Scientist: The target is restriction endonuclease subunit R from the FCB group, possibly a single domain of it: MGQDIHPKLNLPVSDFAVRKRDSKDEIFDTIRNQWLVLTPEEWVRQHMVRYLIDHLGYPAGLTAIEKGFDLNGIPYRADIVTYDHSGSALLAVECKAPGIRINQKTFDQIGQYNKVIRAHHLAVTNGLTHYCVSIGKRGQWAQADTIPAFAKHEESEGK

The starting minibinder is: GRSKEERGMIILMLIPMLYKMGESKREAVASGLQYVIKQKTGDNDLSYEIAKKIAEKASDEEIDKTFELAYKEKLEELHEFLEEMDKKYNQ

Co-folded model of the target and the binder:
Amino acid sequence: MGQDIHPKLNLPVSDFAVRKRDSKDEIFDTIRNQWLVLTPEEWVRQHMVRYLIDHLGYPAGLTAIEKGFDLNGIPYRADIVTYDHSGSALLAVECKAPGIRINQKTFDQIGQYNKVIRAHHLAVTNGLTHYCVSIGKRGQWAQADTIPAFAKHEESEGK
Amino acid sequence: GRSKEERGMIILMLIPMLYKMGESKREAVASGLQYVIKQKTGDNDLSYEIAKKIAEKASDEEIDKTFELAYKEKLEELHEFLEEMDKKYNQ
Repeated sequence: MGQDIHPKLNLPVSDFAVRKRDSKDEIFDTIRNQWLVLTPEEWVRQHMVRYLIDHLGYPAGLTAIEKGFDLNGIPYRADIVTYDHSGSALLAVECKAPGIRINQKTFDQIGQYNKVIRAHHLAVTNGLTHYCVSIGKRGQWAQADTIPAFAKHEESEGK
Repeated sequence: GRSKEERGMIILMLIPMLYKMGESKREAVASGLQYVIKQKTGDNDLSYEIAKKIAEKASDEEIDKTFELAYKEKLEELHEFLEEMDKKYNQ
């Protein structure tokens, strides 16, 4: 039963490296190659990163975690951003702790970030509930039940 | 996966997000209307073209009410309000 500090999420489990140090749990981030304090939000972020890479085929080398951005001198930090081989953003993901309700304010936040990131797919998750939206040409959009696999983006590029 | 109601509610929440991304209020409302209209047409492109025309005809008060309902998370009322706009302007 998932009533501990690392609850079962609605995301695939992975081979997470977890350790206890100085009475705190830590988790290993395989993209940044470092140990991090395992907070509830970090638990969600690490699950999402592994899902993108191991299940949806996003290349680890084209995935940025907690990347800083600047908009007219105001710093922003995105949880997860993925890129194509040309350096264009494909997907931006906002991660929240499982106890946080996703609401309209969460969508305001990712909308502001995407002014700079310019990803074509936006996702929000608290590990239990997930939302994904694609923004197309001329204001067209479609809700997706799941995040698209990386290969689907390459098919759209027509090479 | 999410129920149709849950997916529908998230689509209607897109209106404030698109506005924050830089779309005009009317363009953001058109995206919400597109969802409502698509339930009848089954055609995403046709529904978008109809939604744009409705959003252009809508009064400033109707556009403001749409945003008010979205920000207050009155999603059932928002859905009903958009359906009423569709009926009113797409006779």

Colleague: All the structures and binding effects we discuss are computed predictions rather than measurements.

Scientist: The first trial is L14F/S31D. What do those binder residues touch?

Colleague: L14, in helix 1, rests on the target's V133 and W141, while S31, in helix 2, grazes G139 and W141. Predicted binding is reduced, and the variant has no reliable placement. A rigid ring may crowd that hydrophobic patch, or aspartate's charge may be unwelcome beside it.

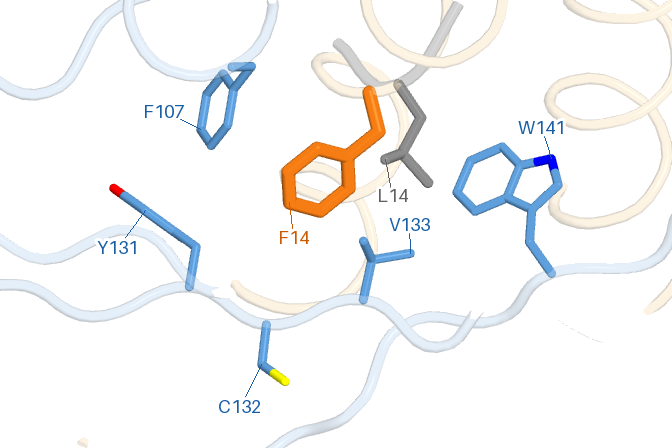
Binder substitution L14F, old side chain gray and new orange, with target residues including V133 and W141 in blue. Throughout, dashed lines are the polar contacts of just the one model drawn; only those that persist from model to model count as bonds in the text.

Scientist: What about M21F/S31R?

Colleague: The binder's M21, in helix 1, lies against target G111, and S31 skims G139 and W141. This variant is predicted to bind far more weakly than the start. Its position is uncertain, but phenylalanine may fit against the target's backbone less readily than flexible methionine. The bulky arginine could also be responsible.

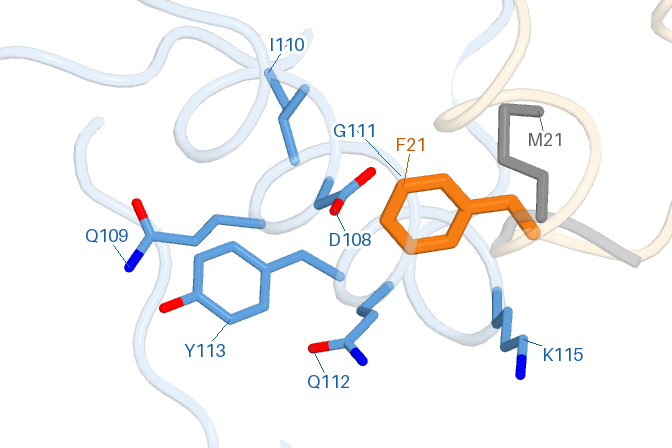
M21F, overlaid on the earlier design's pose, near target G111, Q112 and K115.

Scientist: And I10Q/M17I?

Colleague: Both sit in binder helix 1, where I10 meets target F107, Y131 and Q143, and M17 meets F107 and L122. Predicted binding is greatly reduced, with no dependable structure to inspect. Putting a polar amide beside aromatic rings and shortening residue 17's reach could each spoil hydrophobic packing.

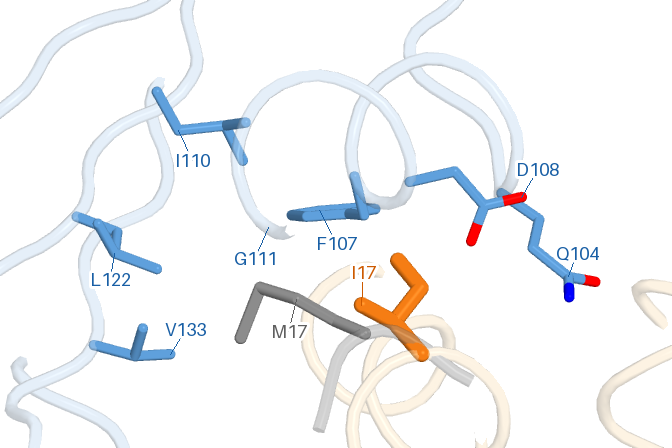
M17I beside target F107, I110 and L122.

Scientist: How does R7V/L14P fare?

Colleague: R7, in binder helix 1, forms a salt bridge with target D145, and L14 covers V133 and W141. The pair sharply reduces predicted binding and leaves the new contacts unclear. Valine cannot form a salt bridge, and proline, lacking a backbone amide hydrogen, probably disrupts the helix.

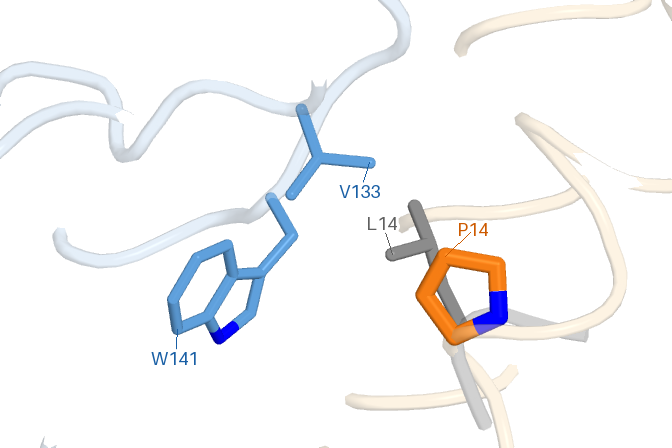
L14P with target V133 and W141.

Scientist: Suppose the pair is R7V/N44G instead.

Colleague: Besides R7, partner of target D145, this changes N44 in binder helix 3, which only brushes target W141. Predicted binding is reduced, again without a trustworthy pose. The lost charge or a helix loosened by glycine might explain it. The drop is milder than with R7V/L14P, suggesting that the proline adds harm.

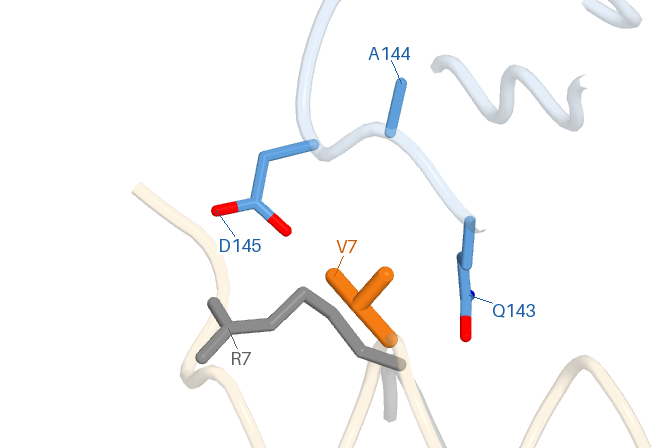
R7V near target Q143, A144 and D145.

Scientist: What happens with R7T/M17Y?

Colleague: The binder's R7 pairs with target D145, and its M17 sits against F107 and L122. The variant is predicted to bind more weakly, so the start remains the best design so far. No clear binding mode emerges. Threonine lacks arginine's charge, and tyrosine may be too bulky here, but their effects cannot be separated.

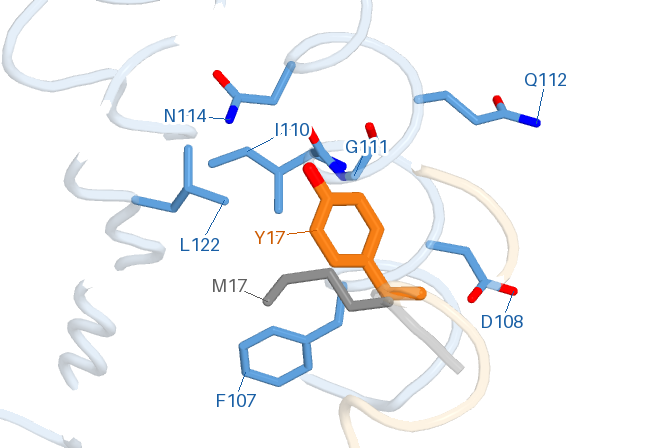
M17Y, superimposed on the earlier design's pose, with target F107, G111 and L122.

Scientist: Next is P16M/E49D.

Colleague: P16, in binder helix 1, touches target Q104, and E49, in helix 3, makes a salt bridge to target R138. Predicted binding is greatly improved, and both substitutions carry forward. M16 reaches Q104 and D108, while D49 keeps the bridge. Binder L12 gains target F107 and binder M13 gains Y131 and C132, although binder K20 loses a backbone hydrogen bond to K115. Replacing proline plausibly steadies the helix and seats it better, though D49 may contribute.

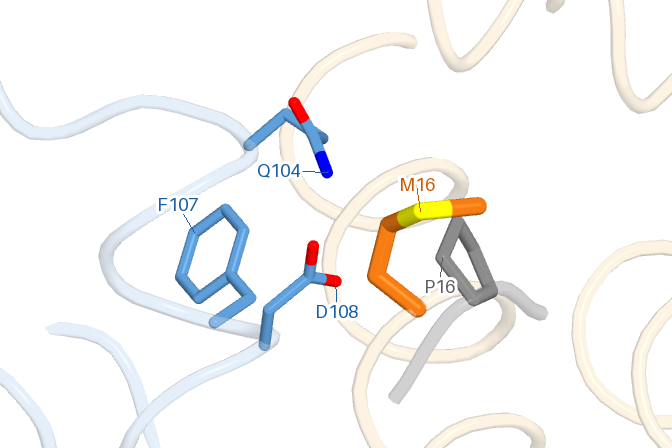
P16M with target Q104, F107 and D108.

Scientist: On that new background, what does L12I/Y71D do?

Colleague: L12, in binder helix 1, contacts target Q104 and F107, and Y71, in helix 4, leans on Q104. Predicted binding is reduced. I12 keeps the same partners, but D71 hardly reaches Q104. Losing the ring's coverage may matter, as may isoleucine's branching near the backbone, which suits helices less well.

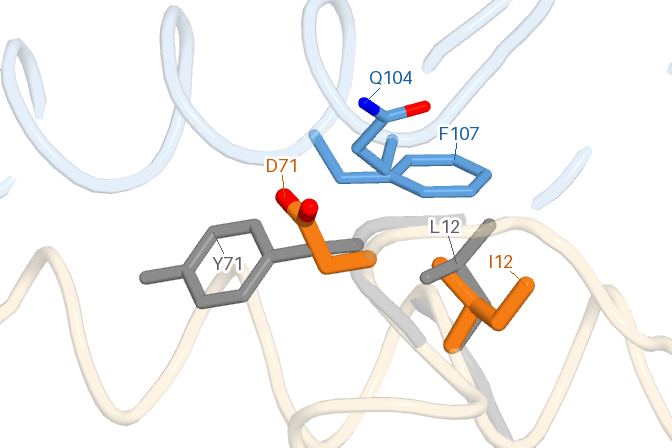
L12I/Y71D beside target Q104 and F107.

Scientist: And L12T/D49E?

Colleague: Binder L12 lies on target Q104 and F107, and D49 bridges to R138. This variant is predicted to bind much more weakly than the best design so far. T12 retains its neighbors, but E49 has no lasting contact. Other contacts shift, and binder R2 loses its salt bridge to target D145. Threonine probably offers F107 too little hydrophobic surface. Glutamate does reach R138 in the starting design, so its failure here seems to depend on context.

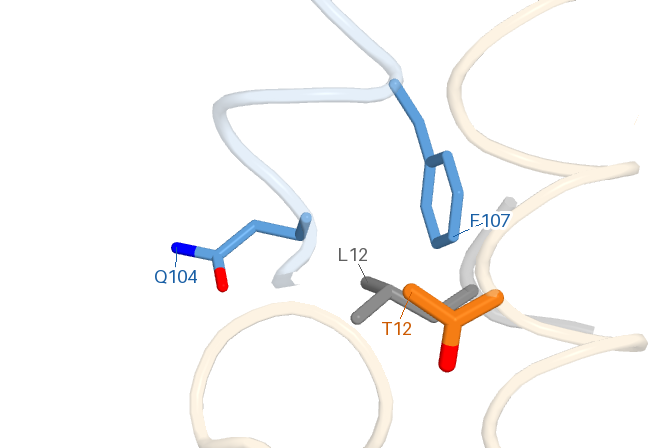
L12T with target Q104 and F107.

Scientist: What comes of M21L/Q34Y?

Colleague: Binder M21 now touches target G111, N114, L122 and W141, while Q34, in helix 2, just skims A142. There is a large reduction in predicted binding. L21 loses L122, and binder D45 loses its hydrogen bond to target Q140, even though Y34 settles against A142. Methionine's long, unbranched shape may suit this spot better than leucine or phenylalanine, but neither replacement is tested alone.

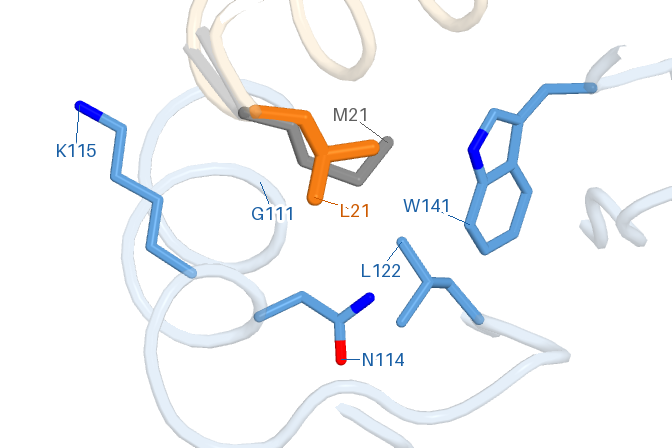
M21L among target G111, N114, L122 and W141.

Scientist: How about M13F/K20G?

Colleague: In binder helix 1, M13 contacts target F107, Y131, C132, V133 and Q143, and K20 lies along D108 and G111. Predicted binding is improved, making this the best design so far. F13 gives up Q143 but reaches L122 and V124, while G20 makes only glancing contact. Binder M9 picks up target I102, and binder M17 loses F107 and I110. The ring may fill the hydrophobic patch better, or removing lysine may relieve crowding against the target's helix.

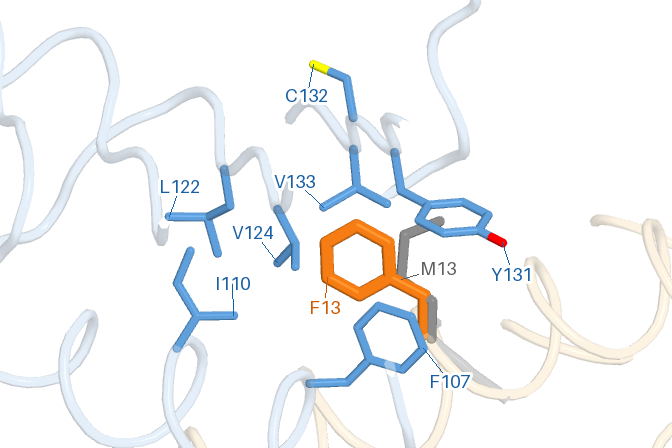
M13F with target F107, L122, V124, Y131 and V133.

Scientist: With those kept, what does L12M/M17W give?

Colleague: Binder L12 meets target Q104 and F107, and M17 now rests on L122, V133 and W141. Predicted binding is strongly reduced. M12 keeps its partners, whereas W17 leaves W141 and extends to G111, S134 and I135. The binder's F13, L14 and M16 lose target L122, W141 and D108, respectively, suggesting that tryptophan's bulk displaces its neighbors.

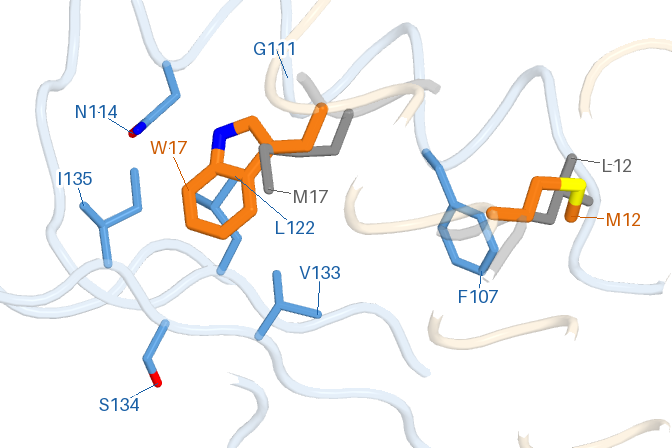
L12M/M17W near target F107, L122, V133 and I135.

Scientist: What about F13M/L18V?

Colleague: Binder F13 occupies the patch around target F107, L122 and V124, and L18, also in helix 1, touches W141. Predicted binding is essentially unchanged, and neither substitution is kept. M13 loses L122, V124 and C132 but regains Q143, and V18 scarcely reaches W141. Binder M17 recovers target F107 and I110, and binder G20 forms a hydrogen bond with target Q112, backbone to backbone. These gains may offset the losses.

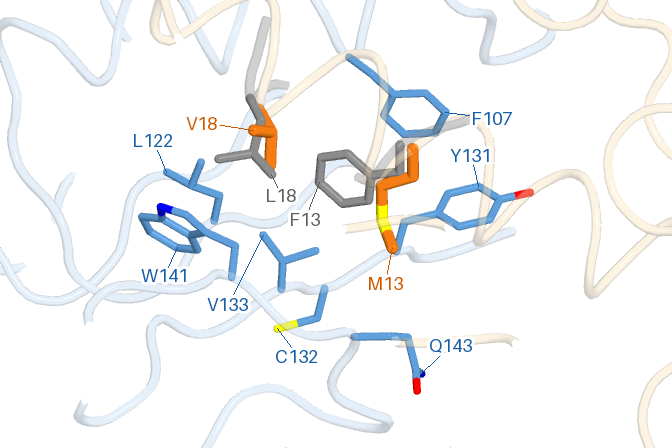
F13M/L18V with target F107, Y131, V133 and W141.

Scientist: And I10V/L12I?

Colleague: Binder I10 sits against target Q143, and L12 against Q104 and F107. The variant is predicted to bind more weakly. V10 leaves Q143 and merely grazes A144, I12 holds its contacts, and binder M9 loses target I102. Valine may be too short, although L12I appears in an earlier weakened variant too and could share the blame.

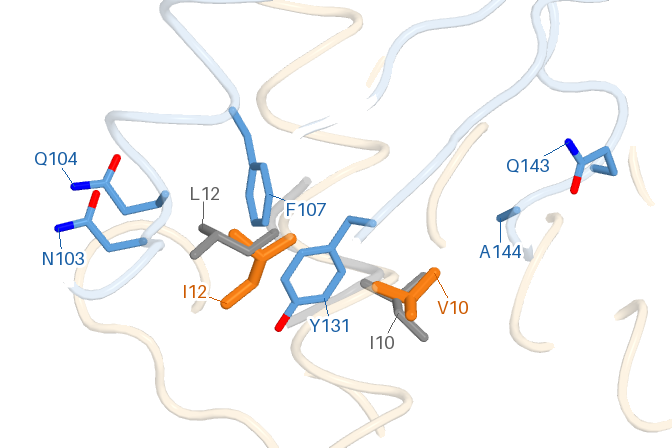
I10V/L12I beside target Q104, F107, Q143 and A144.

Scientist: What does F13M/E62D do?

Colleague: Binder F13 fills the target's patch around F107 and V124, while E62, in helix 4, has no persistent target contact. Predicted binding is about unchanged, so the best design so far stands. D62 also stays clear, M13 trades L122 and V124 for Q143, and the backbone bond between binder G20 and target Q112 reappears. Since restoring methionine again costs little, K20G may account for much of the M13F/K20G gain, though it is never tested alone.

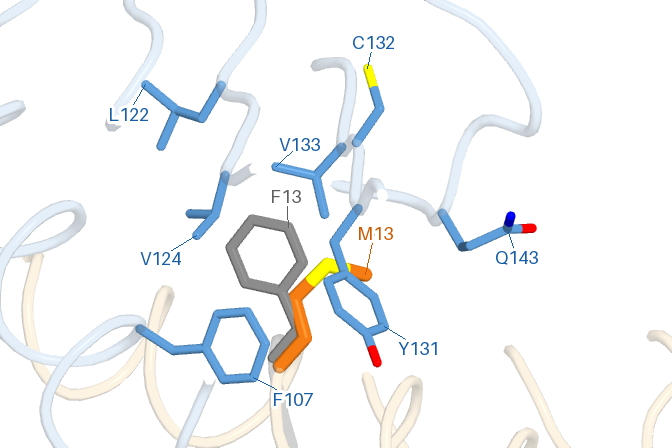
F13M among target F107, L122, V124 and Q143.

Scientist: Which design is best overall?

Colleague: The one carrying M13F/P16M/K20G/E49D, which has a confidently modelled interface and is predicted to bind far more tightly than the start: GRSKEERGMIILFLIMMLYGMGESKREAVASGLQYVIKQKTGDNDLSYDIAKKIAEKASDEEIDKTFELAYKEKLEELHEFLEEMDKKYNQ

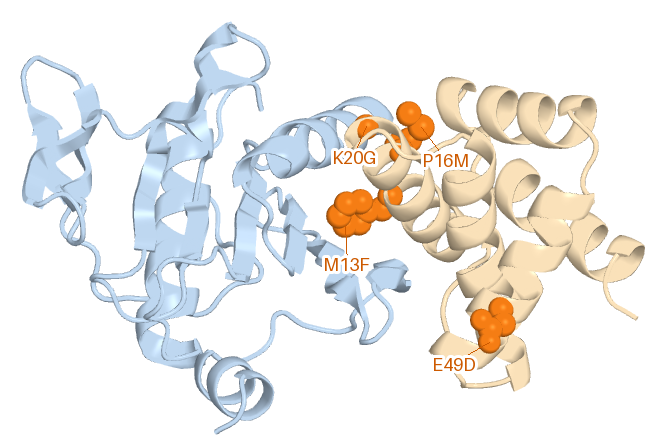
The final complex, with the target pale blue, the binder pale orange and side chains that differ from the start as orange spheres.

Scientist: So what does this target want from a binder?

Colleague: The predictions favor a regular helix 1 laying hydrophobic side chains across the target's F107, L122, Y131, V133 and W141. On the binder, that means isoleucine at 10, leucine at 12 and 14, phenylalanine or methionine at 13, and flexible methionine at 16, 17 and 21, with glycine apparently suiting 20. Around that core, binder R2, D49 and E73 form salt bridges with target D145, R138 and R101, respectively, and binder R7 and Y71 seem worth retaining.

Because the substitutions come in pairs, each preference is an inference. Still, the predictions argue against proline within binder helix 1, polar residues at 10 or 12, branched replacements at 17 or 21, and aromatic rings at 14, 17 or 21.